A binder for this site has to grip a surface made largely of loop, where exposed backbone and charged side chains are mixed with small hydrophobic patches, flanked by helix and strand. The target is a putative pterin-4-alpha-carbinolamine dehydratase from Pseudomonadota, and the binder is a nanobody. All structures and outcomes here come from a prediction model, and real binding may differ.

Target: MHPDGLDALLQTDWALDADGRAITRSFTFSDFNAAFGFMTRAALVAEKLNHHPEWTNVYKRVDVRLTTHDAGGLSDMDVKLARKMNDFAGQ

Starting nanobody: EVQLVESGGGLVQPGGSLRLSCAASGFPLSYFYMSWVRQAPGKGLEWIGRITTRGRTKYNPSLKSLVTISRDNSKNTLYLQMNSLRAEDTATYYCARSGSFRDDDYLAMGIWGQGTTVTVSS

The predicted pose of the binder on its target:
């Protein structure tokens, strides 16, 4: 439920969702091309990990929610994907 | 047991100031976005503002000049400072554990305090 590395992510722009069972972050980019590029890179990693985000994109903004349904909350895969997303966003 | 308890409400004269507190138990405030929300008598909910996990604040533009949100992680307590209060600021004030995507997503706010009532009257 509290995977290694979660506390470090919570000191970035990631937060626990209000239900406490997911981590969430909104990413805002300079334009749609940057937002879509971010999503493309993240999607390739998500597929390699077989661990996929819940997310939406509106223009410059990408809202991301990571959770592990089988775990009833968070797992190491949520942290792993979140770290890659931070890397892709330049964070 | 997760819980939020607001305090500090009461009667205040127009032009006065008041600081509300929201004590959290059962979870660290710093892990979540936290919001202040108010409800004037007979009105709907109005989002006041929120604080992020990193301590960054955002406010309802119509209230921005009147309010300041702060947090003391060592006391696990959220604060709402209100200044230059007007009769229209009479309301019950709530703190809530909120999601990070939308400011006024009240349905996503699953943990609320009981509220504290502020009355602004001569």
């Amino acid at each position: 439920m509290h995977p290694d590395g979660l506390d470090a992510l919570l000191q970035t722009d990631w937060a626990l969702d209000a239900d406490g069972r997911a981590i969430t972050r909104s990413f805002t980019f300079s334009d749609f091309n940057a937002a879509f590029g971010f999503m493309t890179r993240a999607a390739l990693v998500a597929e390699k990990l077989n661990h996929h985000p819940e997310w939406t994109n509106v223009y410059k903004r990408v809202d991301v929610r990571l959770t592990t349904h089988d775990a009833g909350g968070l797992s190491d895969m949520d942290v792993k994907l979140a770290r890659k997303m931070n890397d892709f966003a330049g964070q | 047991e997760v819980q939020l308890v607001e305090s500090g409400g009461g009667l205040v004269q127009p032009g006065g100031s008041l600081r509300l507190s929201c004590a959290a138990s059962g979870f660290p405030l710093s892990y979540f976005y936290m919001s202040w929300v108010r409800q004037a008598p007979g009105k709907g909910l109005e989002w006041i503002g929120r604080i992020t996990t990193r301590g960054r604040t955002k406010y309802n533009p119509s209230l921005k000049s009147l309010v300041t949100i702060s947090r003391d992680n060592s006391k696990n307590t959220l604060y709402l400072q209100m200044n230059s209060l007007r009769a229209e600021d009479t309301a019950t004030y709530y703190c809530a554990r909120s999601g990070s995507f939308r400011d006024d997503d009240y349905l996503a706010m699953g943990i609320w305090g009981q509220g504290t009532t502020v009355t602004v009257s001569s």

Numbering is sequential along each chain, and residues belong to the binder unless marked as the target's. Initially, CDR1 lies against target Leu16, CDR2 meets target Asp13, and CDR3 reaches the strands bearing target Thr24 and Asp63. Each candidate is made from, and compared with, the best design so far: the baseline.

The first candidate is F32I+R54D+G99N. Phe32 rests on the target loop around Leu16, Arg54 forms a salt bridge with target Asp13, and Gly99 grazes target Asp17 and Ala18. Predicted binding is greatly reduced, and the model cannot place the nanobody reliably. An acid facing target Asp13 may be repelled, though any of the mutations could contribute.

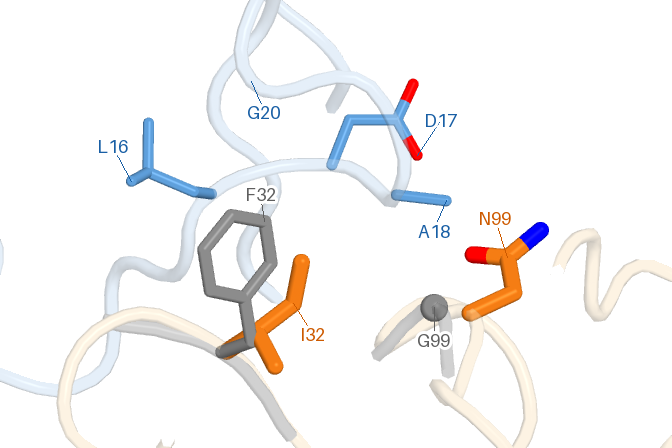
F32I and G99N near target Leu16, Asp17 and Ala18, with old side chains gray, new ones orange and target residues blue. These views use one predicted model apiece and draw its polar contacts as dashes; the text follows the consensus of the predictions, so the two can differ.

R54G+S98I+G110D changes the same arginine, along with Ser98, which brushes target Ala18, and Gly110, which has no lasting contact. Predicted affinity is higher, and this becomes the baseline. Target Asp13 now forms hydrogen bonds with Tyr33, Thr52 and the Gly54 backbone, while Asp110 touches target Ala18. Some CDR1 contacts are lost, but removing the long arginine may let its neighbors close around the target aspartate.

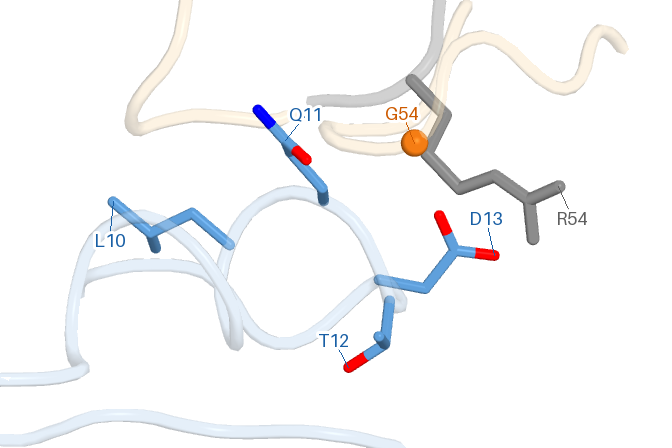
R54G beside target Leu10 through Asp13.

Next comes R97T+G99A+F101L+R102Y. Arg97 and Gly99 hydrogen-bond to the backbone of target Ala18, Phe101 covers target Thr24, Asp63 and Val64, and Arg102 skims target Arg61. This is a far poorer predicted binder, with no dependable placement. Disturbing the hold on both loop and strands may be too much at once.

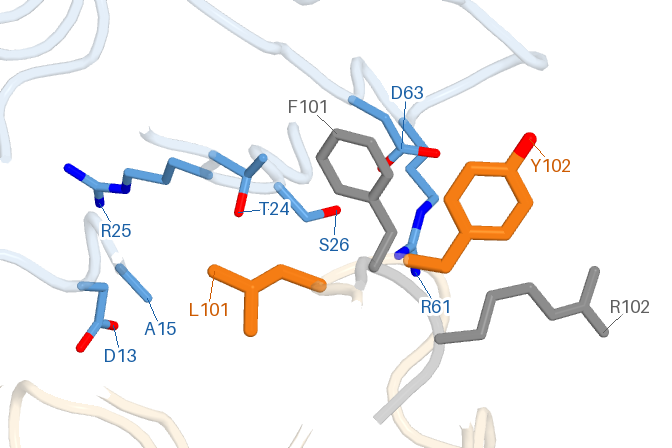
F101L and R102Y near target Thr24, Arg61 and Asp63.

In F32Y+G54R+F101Y, the outgoing Phe32 touches target Leu16, Gly54 bonds to target Asp13, and Phe101 lies on the strands. Predicted affinity is lower. Tyr32 adds a hydrogen bond to the backbone of target Asp17, but Tyr101 loses steady contact and Arg54 sits near target Arg25. Lost packing and charge repulsion are both plausible costs.

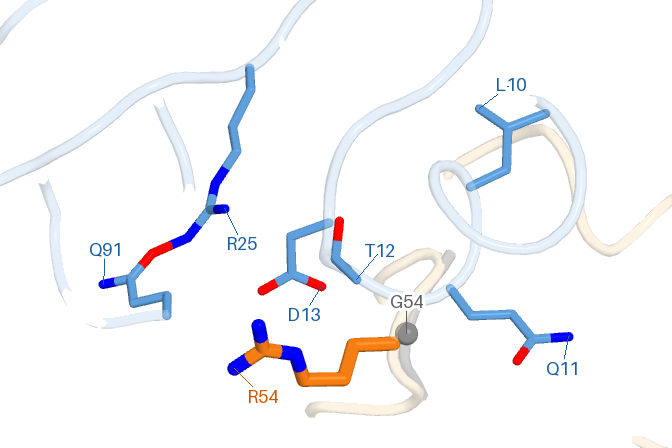
G54R with target Thr12, Asp13 and Arg25.

Y33T+T52N alters two partners of target Asp13, of which Tyr33 also covers target Ala15. Predicted binding is sharply reduced. Asn52 keeps the contacts that threonine made, whereas Thr33 only grazes target Ala15, and Gly54 shifts its bond to target Thr12. The missing aromatic ring is the likelier cause.

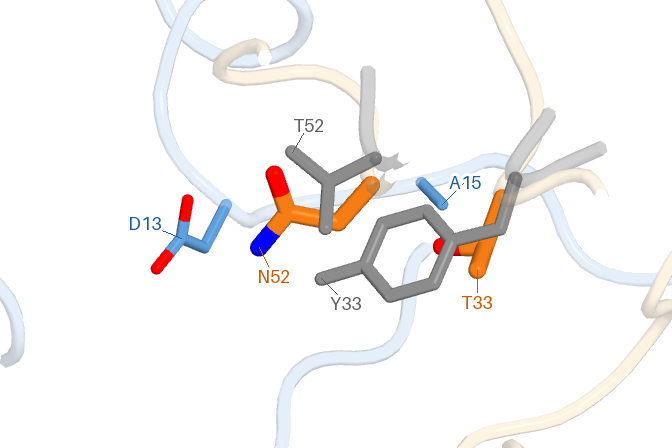
Y33T and T52N beside target Asp13 and Ala15.

F32Y+Y106I changes the ring against target Leu16 and a tyrosine with no steady contact. The result is a better predicted binder and the new baseline. Tyr32 keeps the packing and bonds to the backbone of target Asp17, while Ile106 stays off the target. The added hydroxyl plausibly helps by pairing with exposed backbone, although an indirect effect of Y106I is possible.

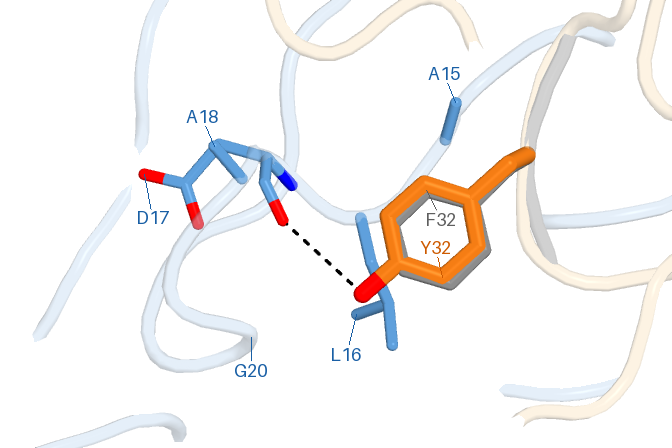
F32Y near target Leu16, Asp17 and Ala18.

G54Q+R102L replaces the glycine bonded to target Asp13 and an arginine that now pairs with target Asp63, close to target Arg61. Predicted affinity is much lower, and no reliable complex emerges. Leucine cannot form that salt bridge, and glutamine may crowd CDR2.

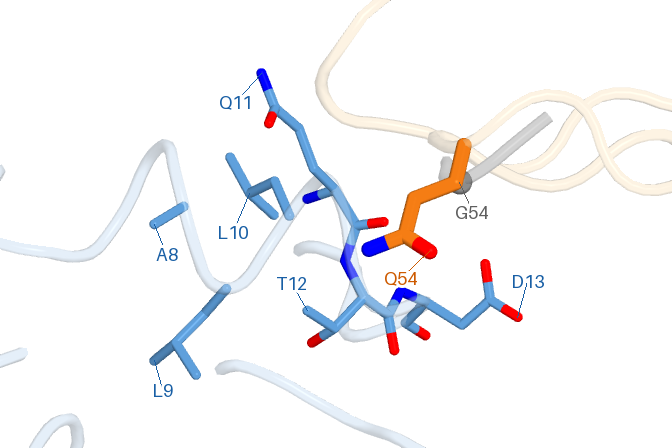
G54Q overlaid on the baseline pose, near target Leu10 through Asp13.

G99D+F101L+A108G lies wholly in CDR3. Gly99 bonds to target Ala18, Phe101 covers the strands with its backbone bonded to target Arg61, and Ala108 has no steady partner. This candidate is a much poorer predicted binder, and its position is uncertain. Aspartate may fit badly where glycine approaches an already acidic target loop.

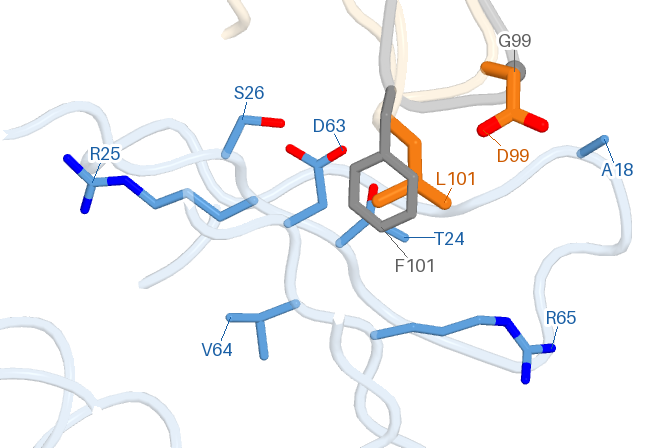
F101L and G99D overlaid on the baseline pose, with target Ala18, Thr24 and Asp63.

S30E+Y32W+Y33M+F101V swaps a serine that brushes target Leu10 and the rings lying on target Leu16, Ala15 and Thr24. Predicted binding is heavily reduced. With no trustworthy complex to inspect, reshaping so much aromatic packing is only a likely explanation.

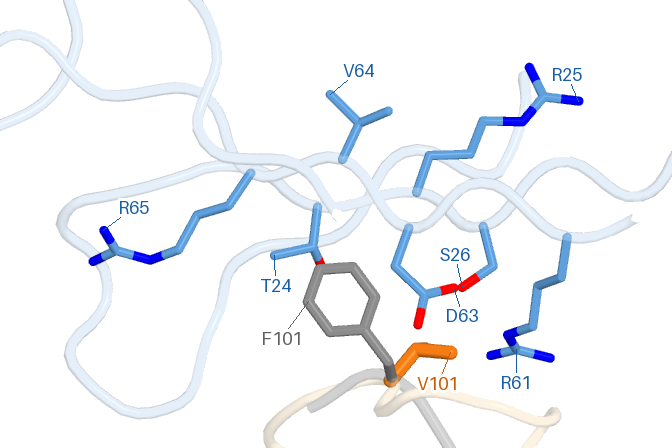
F101V overlaid on the baseline pose, with target Thr24, Asp63 and Val64.

R56S+G99D+F101L+A108G repeats the earlier CDR3 trio and also replaces Arg56, which forms a salt bridge with target Asp13 near target Arg25. Predicted affinity is again far lower, without a settled arrangement. The shared trio probably accounts for this, so little can be learned about Ser56.

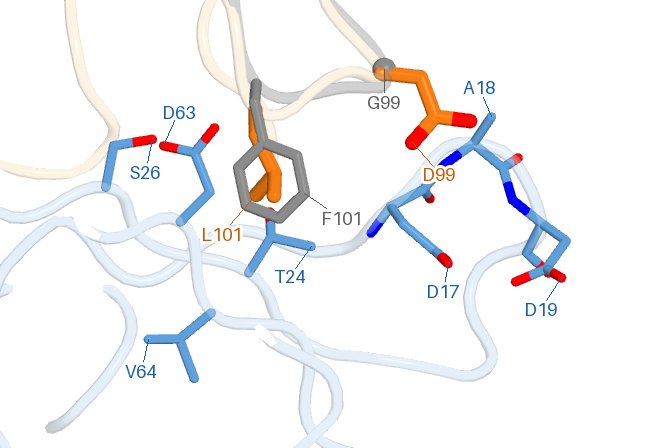
F101L and G99D superimposed on the baseline pose, near target Asp17, Ala18 and Thr24.

Y33W+G54I+F101M mutates two residues bonded to target Asp13, plus the phenylalanine on the strands. It is a far poorer predicted binder. Yet Trp33 keeps its hydrogen bond, Ile54 trades glycine's bond for packing against the target loop, and Met101 spreads across the strands. These contacts do not explain so large a loss.

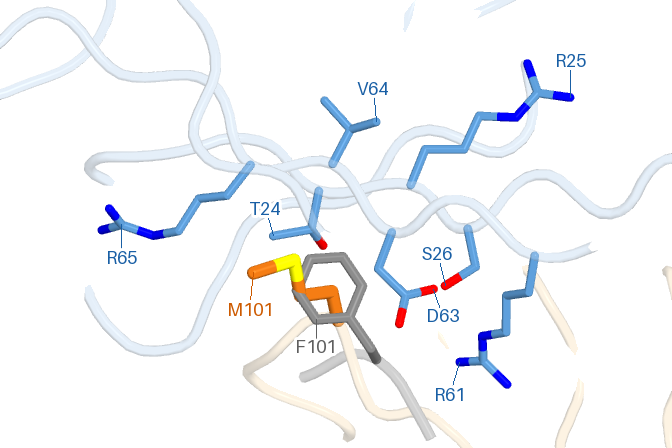
F101M among target Thr24, Ser26, Asp63 and Arg65.

T53V+R56K replaces Thr53, which hydrogen-bonds to the backbone of target Leu10 and Trp14, and the arginine paired with target Asp13. Predicted binding is greatly reduced. Lys56 preserves the salt bridge, but Val53 only packs, and Gly54 loses its bond. Valine has threonine's shape without its hydroxyl, so unsatisfied target backbone is the probable cost.

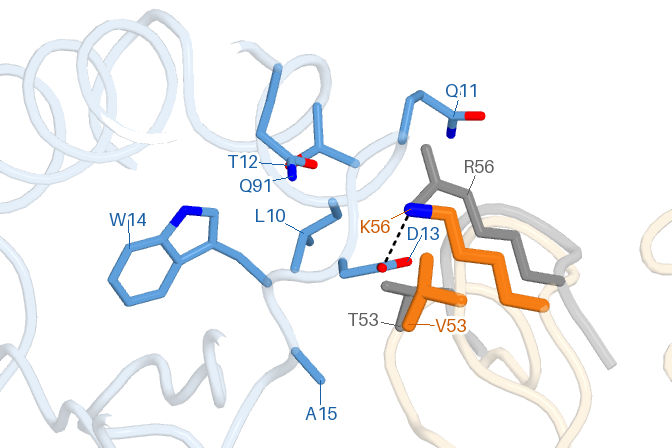
T53V and R56K near target Leu10, Asp13 and Trp14.

Y31V+F101I removes the ring on the strands and that of Tyr31, which nestles against target His2, Leu10 and Leu16 and pairs backbones with the last of these. Predicted affinity is much lower, and the model finds no convincing fit. Short, branched side chains may cover these patches poorly.

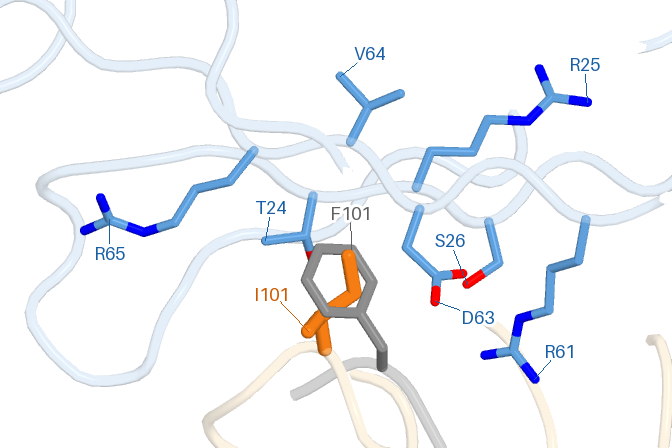
F101I with target Thr24, Asp63 and Val64.

In G55S+R97K+F101R+D110S, Gly55 starts at the edge of target Asp13, Arg97 and Asp110 contact target Ala18, and Phe101 sits on the strands. This is a much poorer predicted binder. Arg101 gains a salt bridge with target Asp63, but positions 97 and 99 lose their bonds to target Ala18, and Ser110 loses contact. The new charge pair apparently cannot make up for the looser grip.

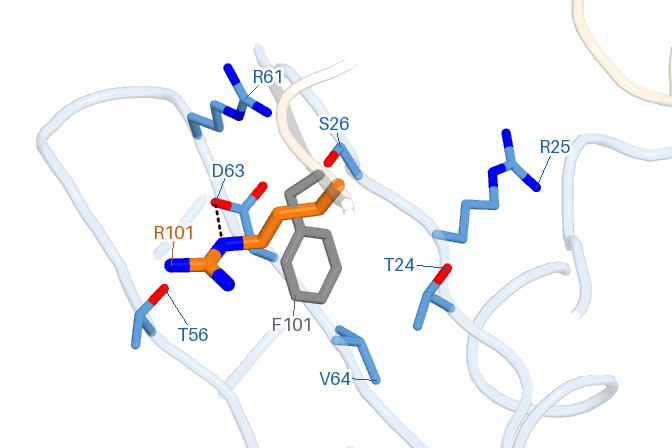
F101R near target Thr24, Arg61 and Asp63.

Y31V+R102Q changes the tyrosine on target His2, Leu10 and Leu16 and the arginine paired with target Asp63. Predicted binding is steeply reduced. Val31 keeps the backbone bond and the leucine contacts but misses target His2, while Gln102 merely brushes target Arg61. Both the smaller side chain at 31 and the lost salt bridge may matter.

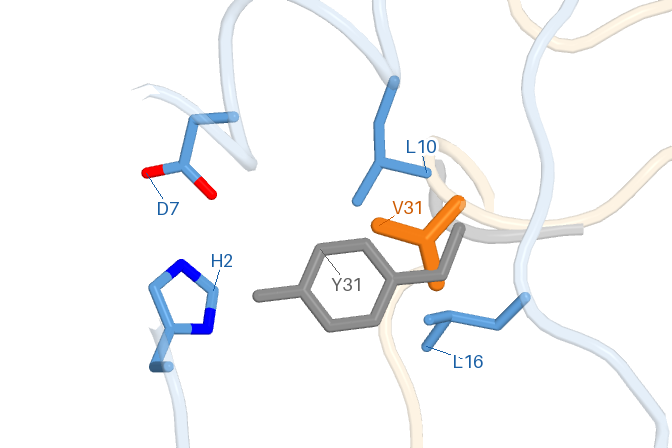
Y31V beside target His2, Asp7, Leu10 and Leu16.

Y31P+Y32I+Y33H+G99K replaces residues bonded to the target backbone at Leu16, Asp17, Asp13 and Ala18, respectively. Predicted affinity is far lower, with no credible docking. Proline lacks a backbone NH and isoleucine has no hydroxyl, so part of that network probably cannot form.

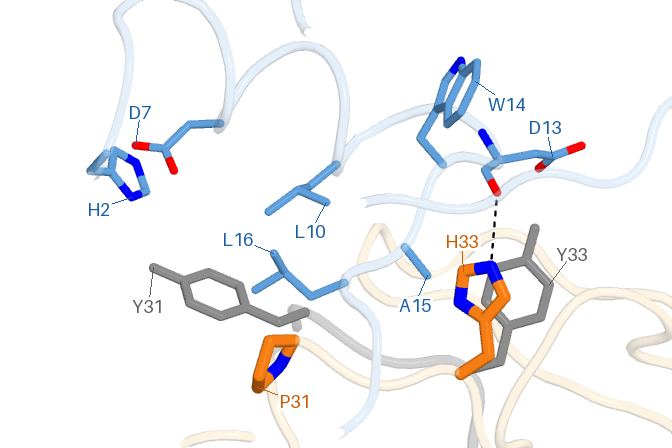
Y31P and Y33H near target Leu10, Asp13, Ala15 and Leu16.

Y31H+R97L+F101Y alters the tyrosine by target His2, the arginine bonded to target Ala18 and the ring on the strands. The candidate is a far poorer predicted binder. His31 misses target His2, Leu97 packs without a hydrogen bond, Tyr101 misses target Val64, and Tyr32 loses its bond. Several modest losses may add up.

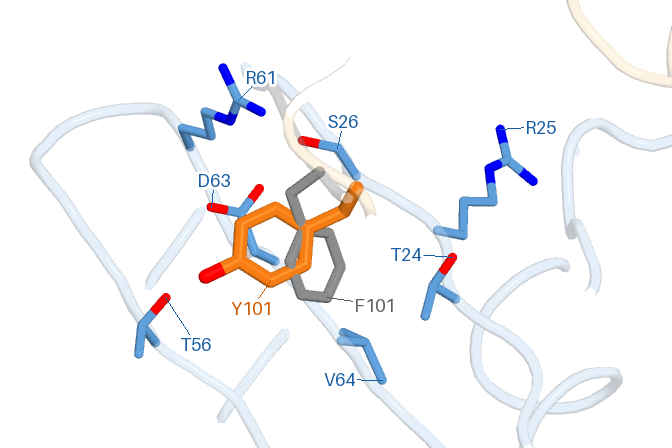
F101Y with target Thr24, Arg61, Asp63 and Val64.

G54R+R56S+I98T+G99S changes two partners of target Asp13, the noncontacting Ile98, and the glycine bonded to target Ala18. Predicted binding is essentially unchanged, and the baseline stays. Arg54 takes over the salt bridge, while the other new residues make no steady contact. Tyr31 and Ser100 gain bonds to target Asp7 and Thr24, perhaps offsetting the one lost at 99. It seems that either 54 or 56 can supply the positive charge.

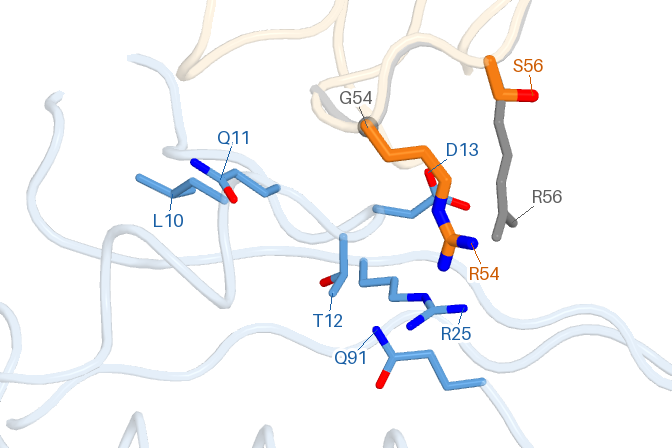
G54R and R56S near target Thr12, Asp13 and Arg25.

In P28T+I98A+F101L+D103P, only Phe101 starts with steady contacts, on target Thr24, Arg61, Asp63 and Val64. Predicted binding is improved, and these mutations are kept. Leu101 lies across target Thr24, Arg25, Ser26 and Asp63 and retains the backbone bond to target Arg61, while the other new residues stay off the target. Tyr31 and Thr53 gain hydrogen bonds as Tyr32 and Gly99 lose theirs. Leucine may suit the strands and proline may stiffen CDR3, but F101L also appears in much poorer candidates, so its value seems to depend on the accompanying mutations.

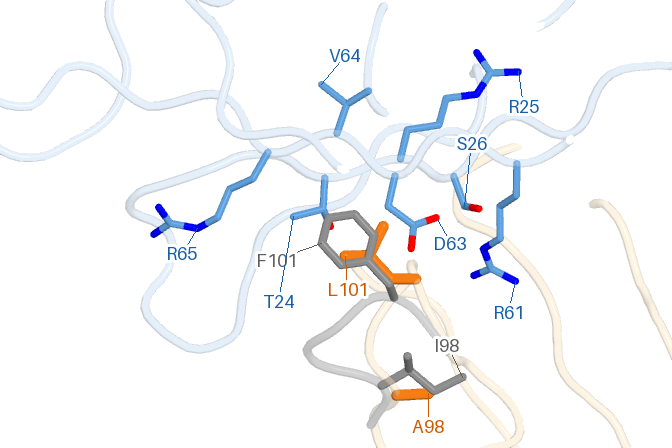
F101L and I98A with target Thr24, Arg25, Ser26 and Asp63.

That candidate is the best overall, a far better predicted binder than the start, with a confidently modelled interface. Relative to the starting nanobody, it carries P28T+F32Y+R54G+S98A+F101L+D103P+Y106I+G110D.

Final nanobody: EVQLVESGGGLVQPGGSLRLSCAASGFTLSYYYMSWVRQAPGKGLEWIGRITTGGRTKYNPSLKSLVTISRDNSKNTLYLQMNSLRAEDTATYYCARAGSLRPDDILAMDIWGQGTTVTVSS

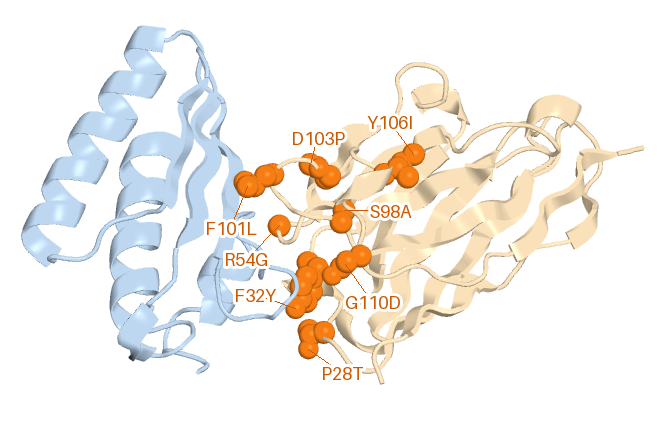
The final complex, with the target pale blue, the binder pale orange and side chains that differ from the start as orange spheres.

The predictions favor a binder that satisfies this target's exposed backbone while covering the hydrophobic patches beside it, though every preference is inferred from mutations made in groups. In CDR1, that means tyrosines at 31, 32 and 33, packed against target Leu10, Leu16 and Ala15. In CDR2, it means a hydroxyl at 53 for the target backbone, with Thr52, a small residue at 54 and Arg56 gathered around target Asp13. An arginine at 54 appears able to stand in for the one at 56.

In CDR3, the predictions favor Arg97 for the backbone of target Ala18, Ser100 for target Thr24, leucine or phenylalanine at 101 on the strands, and Arg102 opposite target Asp63. They disfavor candidates that shrink the CDR1 rings, remove the hydroxyl at 53, put an acid at 54 or 99, replace Arg97 or Arg102, or place a polar or beta-branched side chain at 101.